Tuning a minibinder against a DNA-binding protein

The target, a DNA-binding protein or possibly one domain of it: MPVNRKELARRSAHIGNYDIGGVEELLKIVENVIVNALENGENVKFGKVCKWDIEEVSEKRAYDGLNKKYFTRPAKRIPKYKPLKRITDIELPVQKEEE

The starting design, a 79-residue minibinder: SSAEIRYMAHNLYFLYKLFDPESPESSRKLIKNFAREGAKVLRKRGVEVSDEEMRKVVEEVAAEEEEEERRRKGKGGHH

Backbone model:
């Protein structure tokens, strides 16, 4: 099972002896702030865990399935997610799956 | 209450410090963003605070914390 926001809040609150609901609220604040910054075209760097850089993506032909024809999609700017050193240094053993 | 607002402002400031804004303008925008989200949380709890009021208190806390940090960090090598 993935560790979701509530489980992150539980673990964080346990370490600091905080209320779980309070920590979960602070995590939601962080999530919303990250999204809002990116929506405003700002780069975001979270320590050495990860970052997002706003990058331009060129014009692209796209297919309109409803009208069954191609069209040119204009250039746009999107956030590009990039893991940083604290994540990219992680190596876990792999076990061969038995058949 | 005023105590709840300042407590939230301290939380917001320390969350803000997890980030690494590229410029003073980006820093001010980030603080404003945190203040808005924190004020929303407080209003859901029945605390009367505007986004602007929250931002001002976060800025006050930031100035206080940064001055305290300078005092602890910079002057160890006295004499």
């Amino acid at each position: 099972m993935p560790v979701n926001r509530k489980e992150l809040a539980r673990r964080s609150a346990h370490i600091g002896n905080y209320d779980i609901g309070g920590v979960e609220e602070l995590l939601k604040i962080v999530e919303n702030v990250i999204v809002n910054a990116l929506e405003n075209g700002e780069n975001v760097k979270f320590g050495k865990v990860c970052k997002w850089d706003i990058e331009e993506v060129s014009e692209k032909r796209a297919y309109d399935g409803l009208n069954k024809k191609y069209f040119t999609r204009p250039a746009k700017r999107i956030p590009k997610y990039k893991p940083l050193k604290r994540i990219t240094d992680i190596e876990l053993p792999v076990q061969k799956e038995e058949e | 209450s005023s105590a709840e607002i300042r407590y939230m402002a301290h939380n917001l400031y320390f969350l803000y410090k997890l980030f690494d804004p590229e410029s003073p303008e980006s820093s001010r925008k980030l603080i404003k963003n945190f203040a808005r989200e924190g004020a929303k949380v407080l209003r859901k709890r029945g605390v009367e605070v505007s986004d602007e009021e929250m931002r001002k208190v976060v800025e006050e806390v930031a100035a206080e914390e940064e001055e305290e940090e300078r005092r602890r960090k910079g002057k160890g090598g006295h004499h």

The site combines a helix and a neighboring strand of the target. The helix offers a hydrophobic face of Leu26, Ile29, Val30, Val33 and Ile34, bordered by polar Glu25, Asn32 and Asn36, while the strand contributes Val44, Lys45 and Phe46. The binder covers this surface with its first two helices and the loop between them.

Every structure and outcome here is computed, and none has been measured. Each trial makes a pair of swaps in the binder and is compared with the working design, the best one so far.

1. In p.Glu22Met + p.Glu37Ser, the binder gives up two glutamates. Glu22, in the loop, hydrogen-bonds to target Asn43, while Glu37, in the second helix, rests on target Ile29 and Asn32 and hydrogen-bonds to the latter. With these swaps, the binder is predicted to bind less avidly, so the starting design stays. No reliable placement on the target emerges. Methionine is a poor stand-in for a hydrogen-bonding carboxylate and serine has little reach, so either could be responsible.

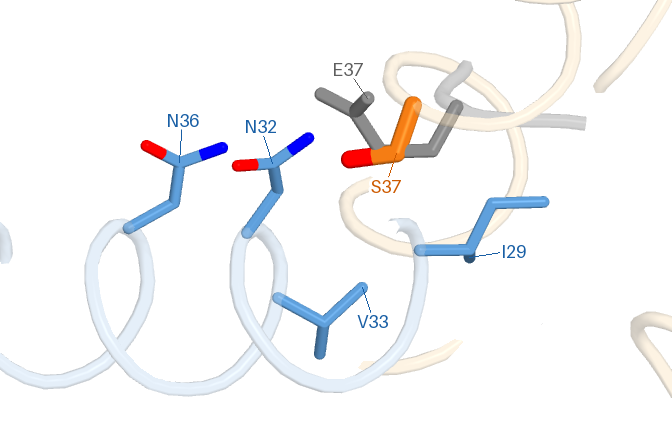
The p.Glu37Ser swap near target Ile29, Asn32, Val33 and Asn36, with the old side chain gray, the new one orange and target residues blue. Here and below, any dashes link polar atoms that lie close in one sampled model; only those that persist from model to model count as bonds in the text.

2. Next comes p.Leu15Trp + p.Lys29Tyr. Binder Leu15, in the first helix, sits against target Leu26 and Val30, and binder Lys29, in the second, lies along target Glu42. The variant shows a large predicted loss of affinity and is dropped. Its position on the target is uncertain. Tryptophan may be too bulky for the space between the helices, and tyrosine removes a positive charge beside an acidic residue.

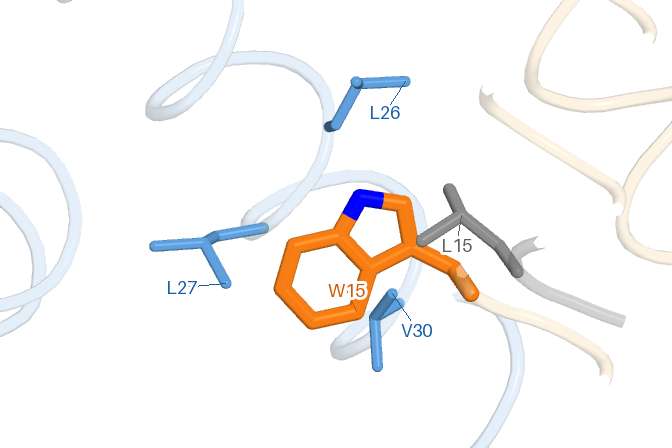
The p.Leu15Trp swap beside target Leu26, Leu27 and Val30.

3. The pair p.Glu22Thr + p.Asn33Ala changes the loop's link to target Asn43 and a residue of the second helix. Binder Asn33 touches target Val33 and Asn36, hydrogen-bonding to the backbone of the first and also bonding to the second. The pair is computed to be unfavorable for binding and is not kept. There is no dependable complex to inspect, but alanine has no side-chain hydrogen bonds to offer, and threonine may be too short to replace glutamate.

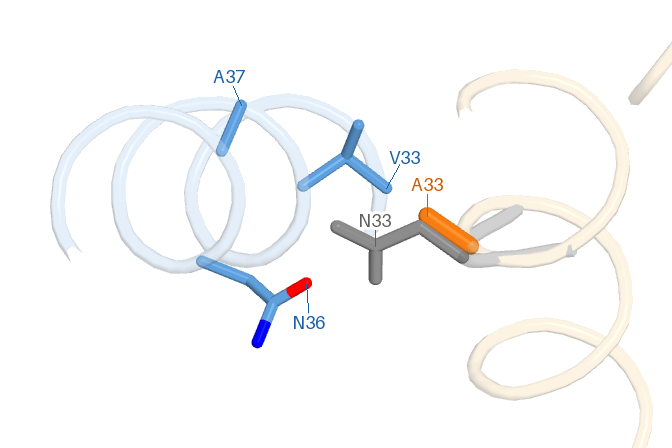
The p.Asn33Ala swap facing target Val33, Asn36 and Ala37.

4. With p.Glu22Lys + p.Asn33Leu, the same binder positions change, again replacing the partners of target Asn43, Val33 and Asn36. Binding-wise, the variant is predicted to be severely impaired, and it is set aside. The model cannot place it with confidence. Leucine is about the size of asparagine but lacks its amide, which hints that filling the space is not enough, although the charge reversal at position 22 could also be the cause.

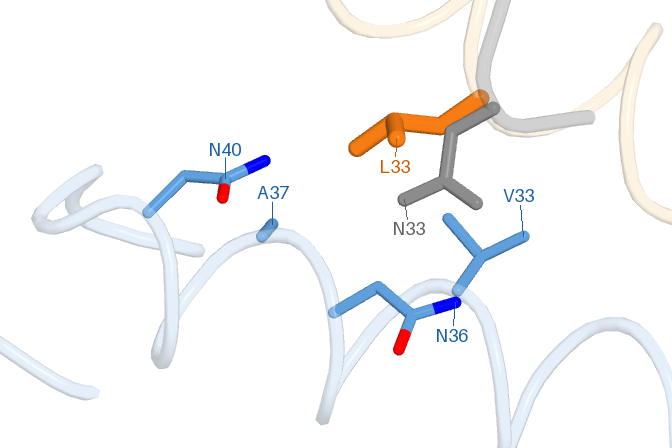
The p.Asn33Leu swap among target Val33, Asn36, Ala37 and Asn40.

5. In p.Phe19Leu + p.Glu37Phe, one aromatic ring leaves the binder and another arrives. Phe19 reaches from the loop to target Val30, Ile34, Val44 and Phe46, and Glu37 lies on target Ile29 and Asn32. Adding these swaps should make binding much weaker, according to the prediction, so neither stays. No trustworthy binding geometry results. Leucine probably underfills the hollow between the target's helix and strand, while phenylalanine puts a large nonpolar ring at a partly polar edge.

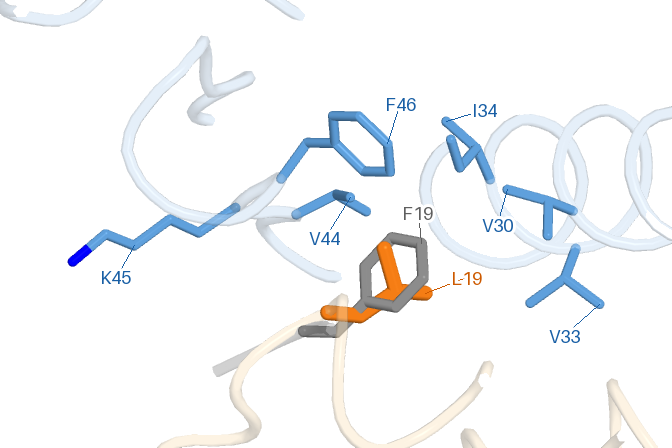
The p.Phe19Leu swap amid target Val30, Val33, Ile34, Val44, Lys45 and Phe46.

6. The swaps p.Leu15Asn + p.Arg45Glu replace the binder's leucine on target Leu26 and Val30, and the second-helix arginine that forms a salt bridge with target Glu25. For binding to the target, the pair is predicted to be very harmful, and the starting design remains. The arrangement of the complex is unresolved. Plausibly, an amide is costly to bury against hydrocarbon, and the new glutamate repels target Glu25.

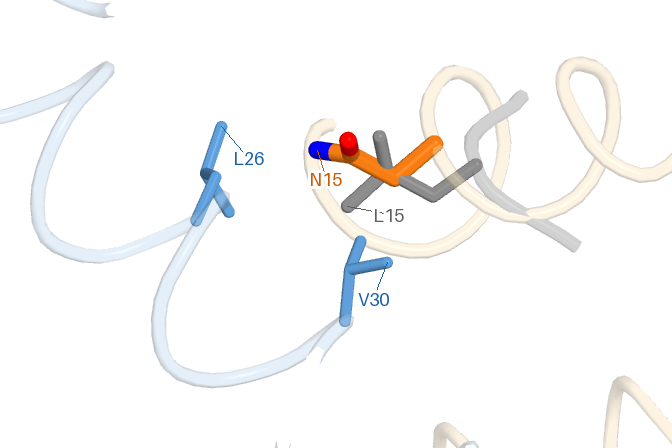
The p.Leu15Asn swap opposite target Leu26 and Val30.

7. Now comes p.Phe14Leu + p.Glu68Arg, in the binder's first and third helices. Neither original residue keeps steady contact with the target. With these swaps, the binder is predicted to bind more avidly, and the variant becomes the working design. Leu14 and Arg68 make no consistent target contact either, so the interface does not explain the gain.

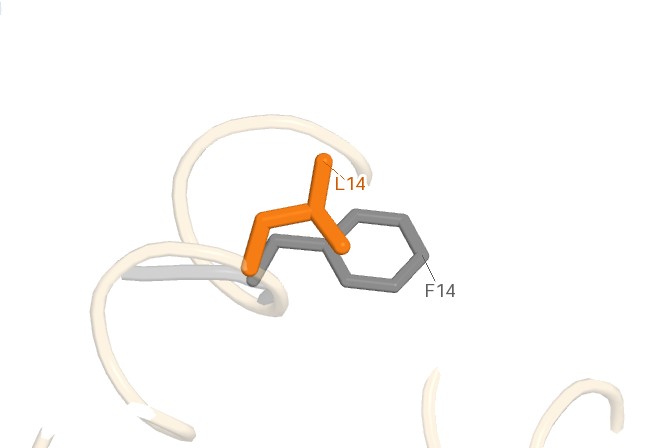
The p.Phe14Leu swap, with no target residue near enough to draw.

8. Both swaps in p.Leu30Tyr + p.Asn33Ser fall in the binder's second helix. Leu30 only grazes target Val33, while Asn33 hydrogen-bonds to that residue's backbone and to target Asn36. The result is a large predicted loss of affinity, and the working design stands. Ser33 still touches target Val33 but makes neither hydrogen bond, and Tyr30 brushes target Asn43, Val44 and Lys45. Binder Asp20 also loses its backbone hydrogen bond, packing and salt bridge with target Lys45. The tyrosine may nudge the loop off the strand, or the shorter serine may let the binder shift.

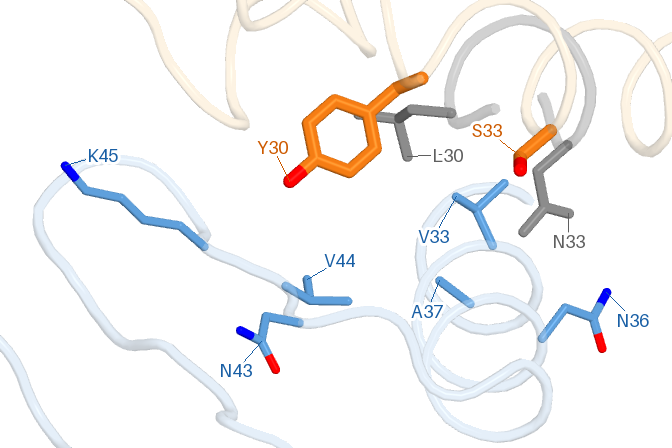
The p.Asn33Ser and p.Leu30Tyr swaps with target Val33, Asn36, Ala37, Asn43, Val44 and Lys45.

9. The pair p.Asn11Tyr + p.Leu15Gly alters neighboring turns of the binder's first helix, where Asn11 touches target Leu26 and Leu15 meets target Leu26 and Val30. The pair is computed to be favorable for binding, and both swaps join the working design. Tyr11 spreads across target Tyr18, Gly22, Val23 and Leu26 and hydrogen-bonds to the backbone of target Asp19. Gly15 makes only faint contact. Binder Leu14 now reaches target Tyr18, while binder Lys29 leaves target Glu42. The ring's broader footprint probably outweighs the lost leucine, and glycine may make room for a closer fit, but neither swap is tested alone.

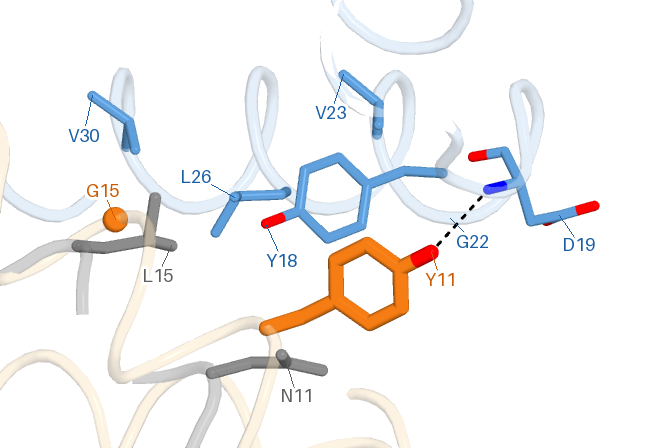
The p.Asn11Tyr and p.Leu15Gly swaps against target Tyr18, Asp19, Gly22, Val23, Leu26 and Val30.

10. In p.Asn33Met + p.Gly38Ser, the binder's second helix changes again. Asn33 now rests on target Val33 and hydrogen-bonds to its backbone, and Gly38 skims target Ile29. In terms of predicted binding, the variant is badly impaired, so it is discarded. It finds no convincing position on the target. Methionine cannot replace the amide's hydrogen bond, and even serine may crowd the spot where glycine sits.

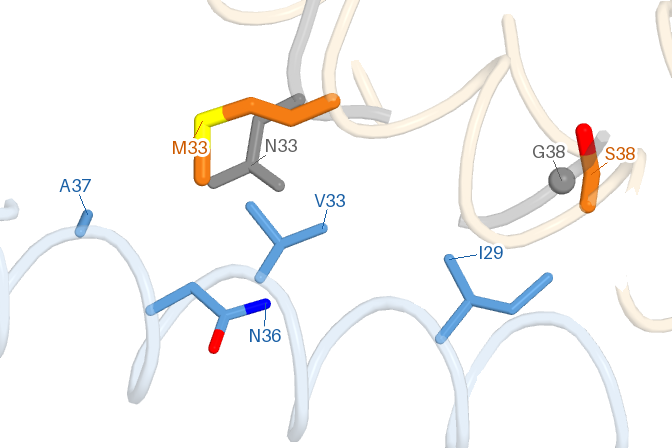
The p.Asn33Met and p.Gly38Ser swaps near target Ile29, Val33, Asn36 and Ala37.

11. Next is p.Asp20Tyr + p.Glu37Thr. Binder Asp20 holds target Lys45 through packing, a salt bridge and a backbone-to-backbone hydrogen bond, while binder Glu37 lies across target Ile29, Asn32 and Val33. These swaps are expected to make binding far weaker and are not carried forward. The modelled placement is unreliable. Tyrosine cannot supply the charge that pairs with the lysine, and threonine, branched close to the backbone, tends to suit helices poorly.

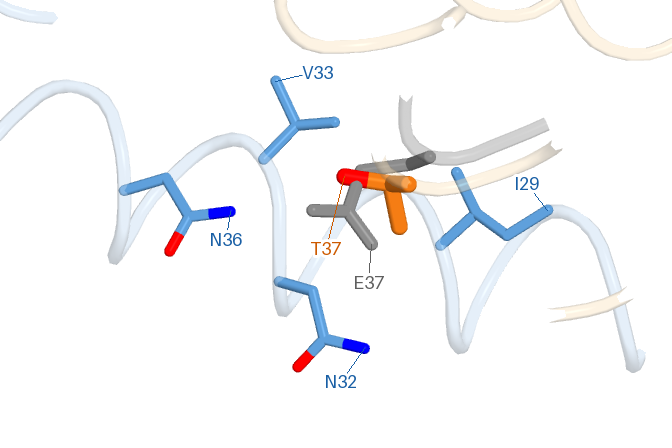
The p.Glu37Thr swap next to target Ile29, Asn32, Val33 and Asn36.

12. The pair p.Phe19Ser + p.Arg45Tyr replaces the binder's ring among target Val30, Ile34, Val44 and Phe46, along with its salt bridge to target Glu25. For binding to the target, the computed effect is very harmful, and the working design is unchanged. No clear docking arrangement appears. Serine would leave the hydrophobic hollow largely empty, consistent with the earlier leucine result, and tyrosine lacks arginine's charge. Either or both could matter.

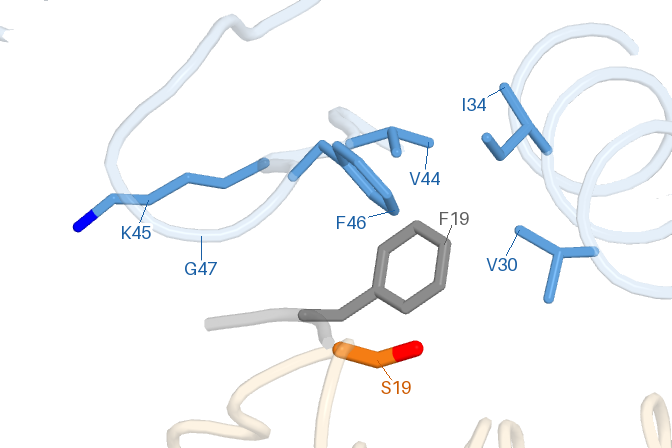
The p.Phe19Ser swap surrounded by target Val30, Ile34, Val44, Lys45, Phe46 and Gly47.

13. With p.Asp20Glu + p.Val41Lys, two binder side chains lengthen. Asp20 is the loop's partner for target Lys45, and Val41, in the second helix, leans on target Glu25 and Ile29. The binder is now predicted to bind less avidly, so the pair is left behind. Lys41 touches the same residues as the valine, but Glu20 gives up target Lys45 and forms a salt bridge with target Lys48. Charge alone seems insufficient at position 20, where aspartate's shorter reach may keep the loop aligned with the strand.

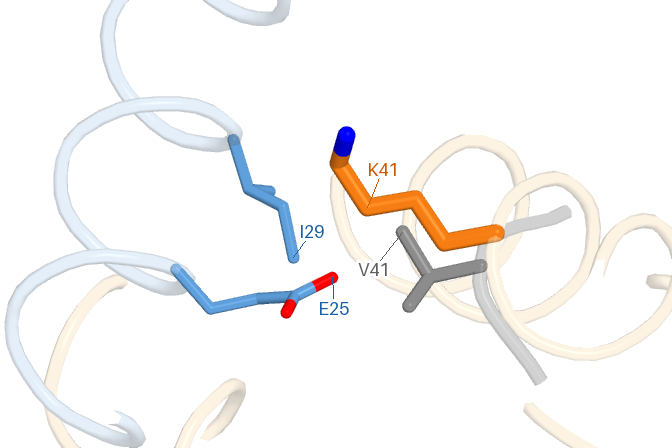
The p.Val41Lys swap alongside target Glu25 and Ile29.

14. In p.Tyr7Phe + p.Asn33Gln, each swap is chemically modest. Binder Tyr7, in the first helix, lightly brushes target Asp19, and binder Asn33 hydrogen-bonds to the backbone of target Val33. The variant brings a large predicted drop in affinity and is not adopted. Phe7 has no steady target contact, and Gln33 merely grazes target Val33 and Glu42, without the hydrogen bond. Binder Asp20 again loses its hold on target Lys45. That also happens in the Ser33 variant, suggesting that asparagine's exact length helps seat the binder.

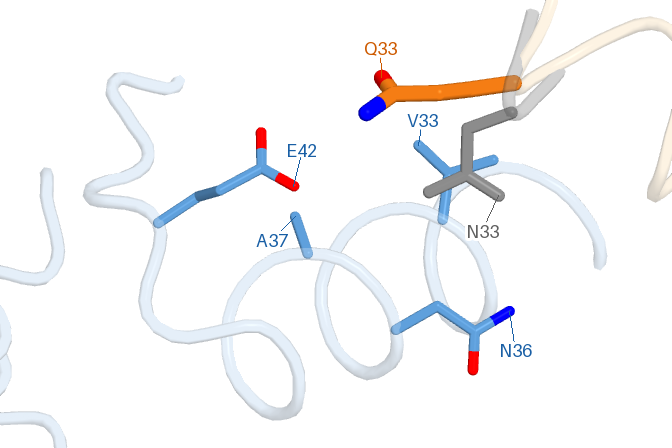
The p.Asn33Gln swap with target Val33, Asn36, Ala37 and Glu42.

15. The swaps p.Leu12Arg + p.Arg45Gln add one arginine to the binder and remove another. Leu12, in the first helix, rests on target Ile29, and Arg45 pairs with target Glu25. The combination is predicted to be strongly unfavorable for binding and goes no further. Where it would sit is unclear. It likely pushes a charge into the hydrophobic face while removing one from a place where it has a partner.

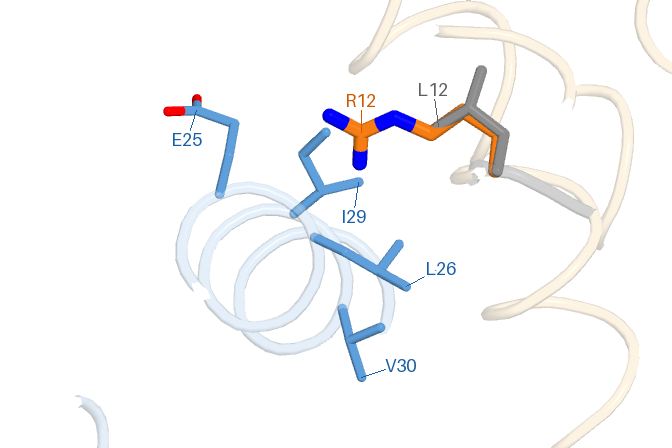
The p.Leu12Arg swap near target Glu25, Leu26, Ile29 and Val30, with the variant overlaid on the earlier design's pose.

16. Then comes p.Leu18Met + p.Glu37Asn. Binder Leu18, at the end of the first helix, contacts target Phe46 and shares a backbone hydrogen bond with target Gly47. Binder Glu37 lies on target Ile29, Asn32 and Val33. Binding-wise, the variant is predicted to be improved, and it becomes the working design. Met18 keeps the leucine's interactions, Asn37 touches target Val33 and hydrogen-bonds to target Asn36, and binder Lys29 returns to target Glu42. The amide may reach a partner that serine, threonine and phenylalanine suit less well, though flexible methionine could share the credit.

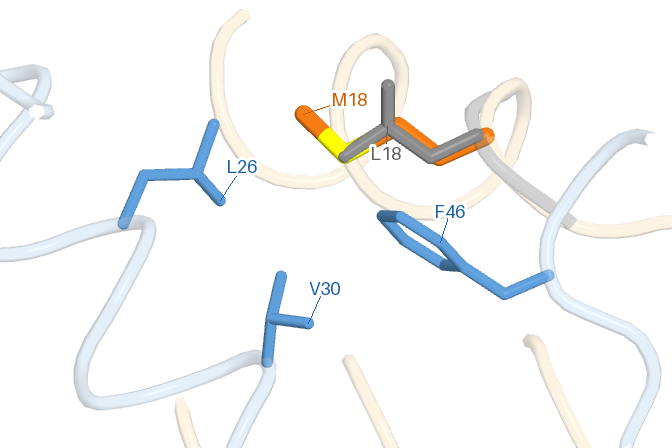
The p.Leu18Met swap beside target Leu26, Val30 and Phe46.

17. The pair p.Tyr11Pro + p.Asp20Glu replaces the binder's ring on target Tyr18, Gly22, Val23 and Leu26, and its aspartate on target Lys45. Adding these swaps should make predicted binding much weaker, so neither is kept. Pro11 only just reaches target Leu26, and Glu20 has no lasting target contact. Proline sheds the aromatic surface and may distort the helix, while glutamate again fails to reproduce aspartate's fit.

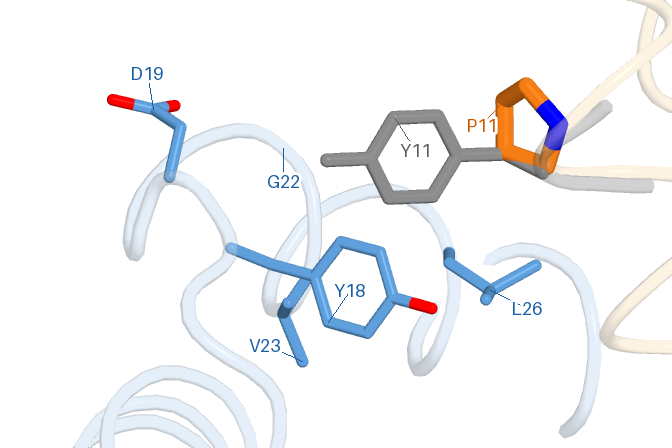
The p.Tyr11Pro swap facing target Tyr18, Asp19, Gly22, Val23 and Leu26.

The best design overall comes from trial 16 and carries p.Asn11Tyr + p.Phe14Leu + p.Leu15Gly + p.Leu18Met + p.Glu37Asn + p.Glu68Arg. It is predicted to bind far better than the starting design, with a confidently modelled interface.

Its sequence: SSAEIRYMAHYLYLGYKMFDPESPESSRKLIKNFARNGAKVLRKRGVEVSDEEMRKVVEEVAAEEEERERRRKGKGGHH

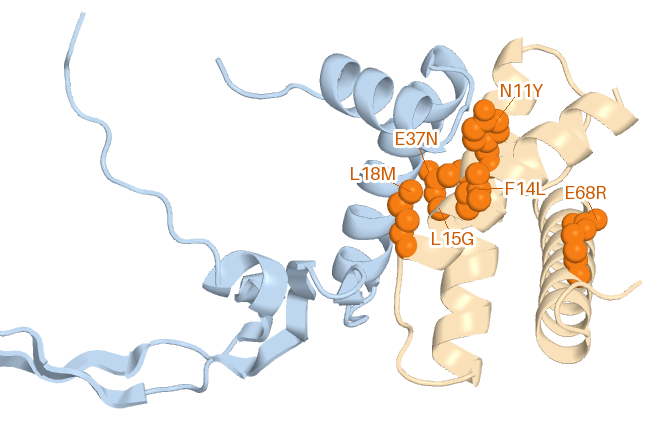
The whole final complex, with the target pale blue, the binder pale orange and side chains that differ from the start shown as orange spheres.

What does this target want from a binder? Because the swaps come in pairs, the lessons for single positions are inferences. The predictions favor broad hydrophobic coverage: binder Phe19 between the target's helix and strand, Tyr11 over target Gly22, Val23 and Leu26, and Tyr11 and Leu14 against target Tyr18. Binder Met8, Leu12, Phe34 and Val41 cover target Ile29, and Met18 meets target Phe46. Glycine suits position 15, at least alongside Tyr11.

Around that core, the predictions favor polar side chains of the right length. Binder Asp20 pairs with target Lys45, Asn33 with the backbone of target Val33, Asn37 with target Asn36, and Arg45 with target Glu25. Binder Glu22 is favored for its bond to target Asn43, despite lying near the like charge of target Asp53.

They argue against shrinking binder Phe19, putting proline at position 11, adding bulk at 15 or 30, placing charged or polar groups on the hydrophobic face at 12 or 15, and removing the positive charge at 45. Even the close substitutes, glutamate for Asp20 and glutamine for Asn33, appear only in variants predicted to bind more weakly.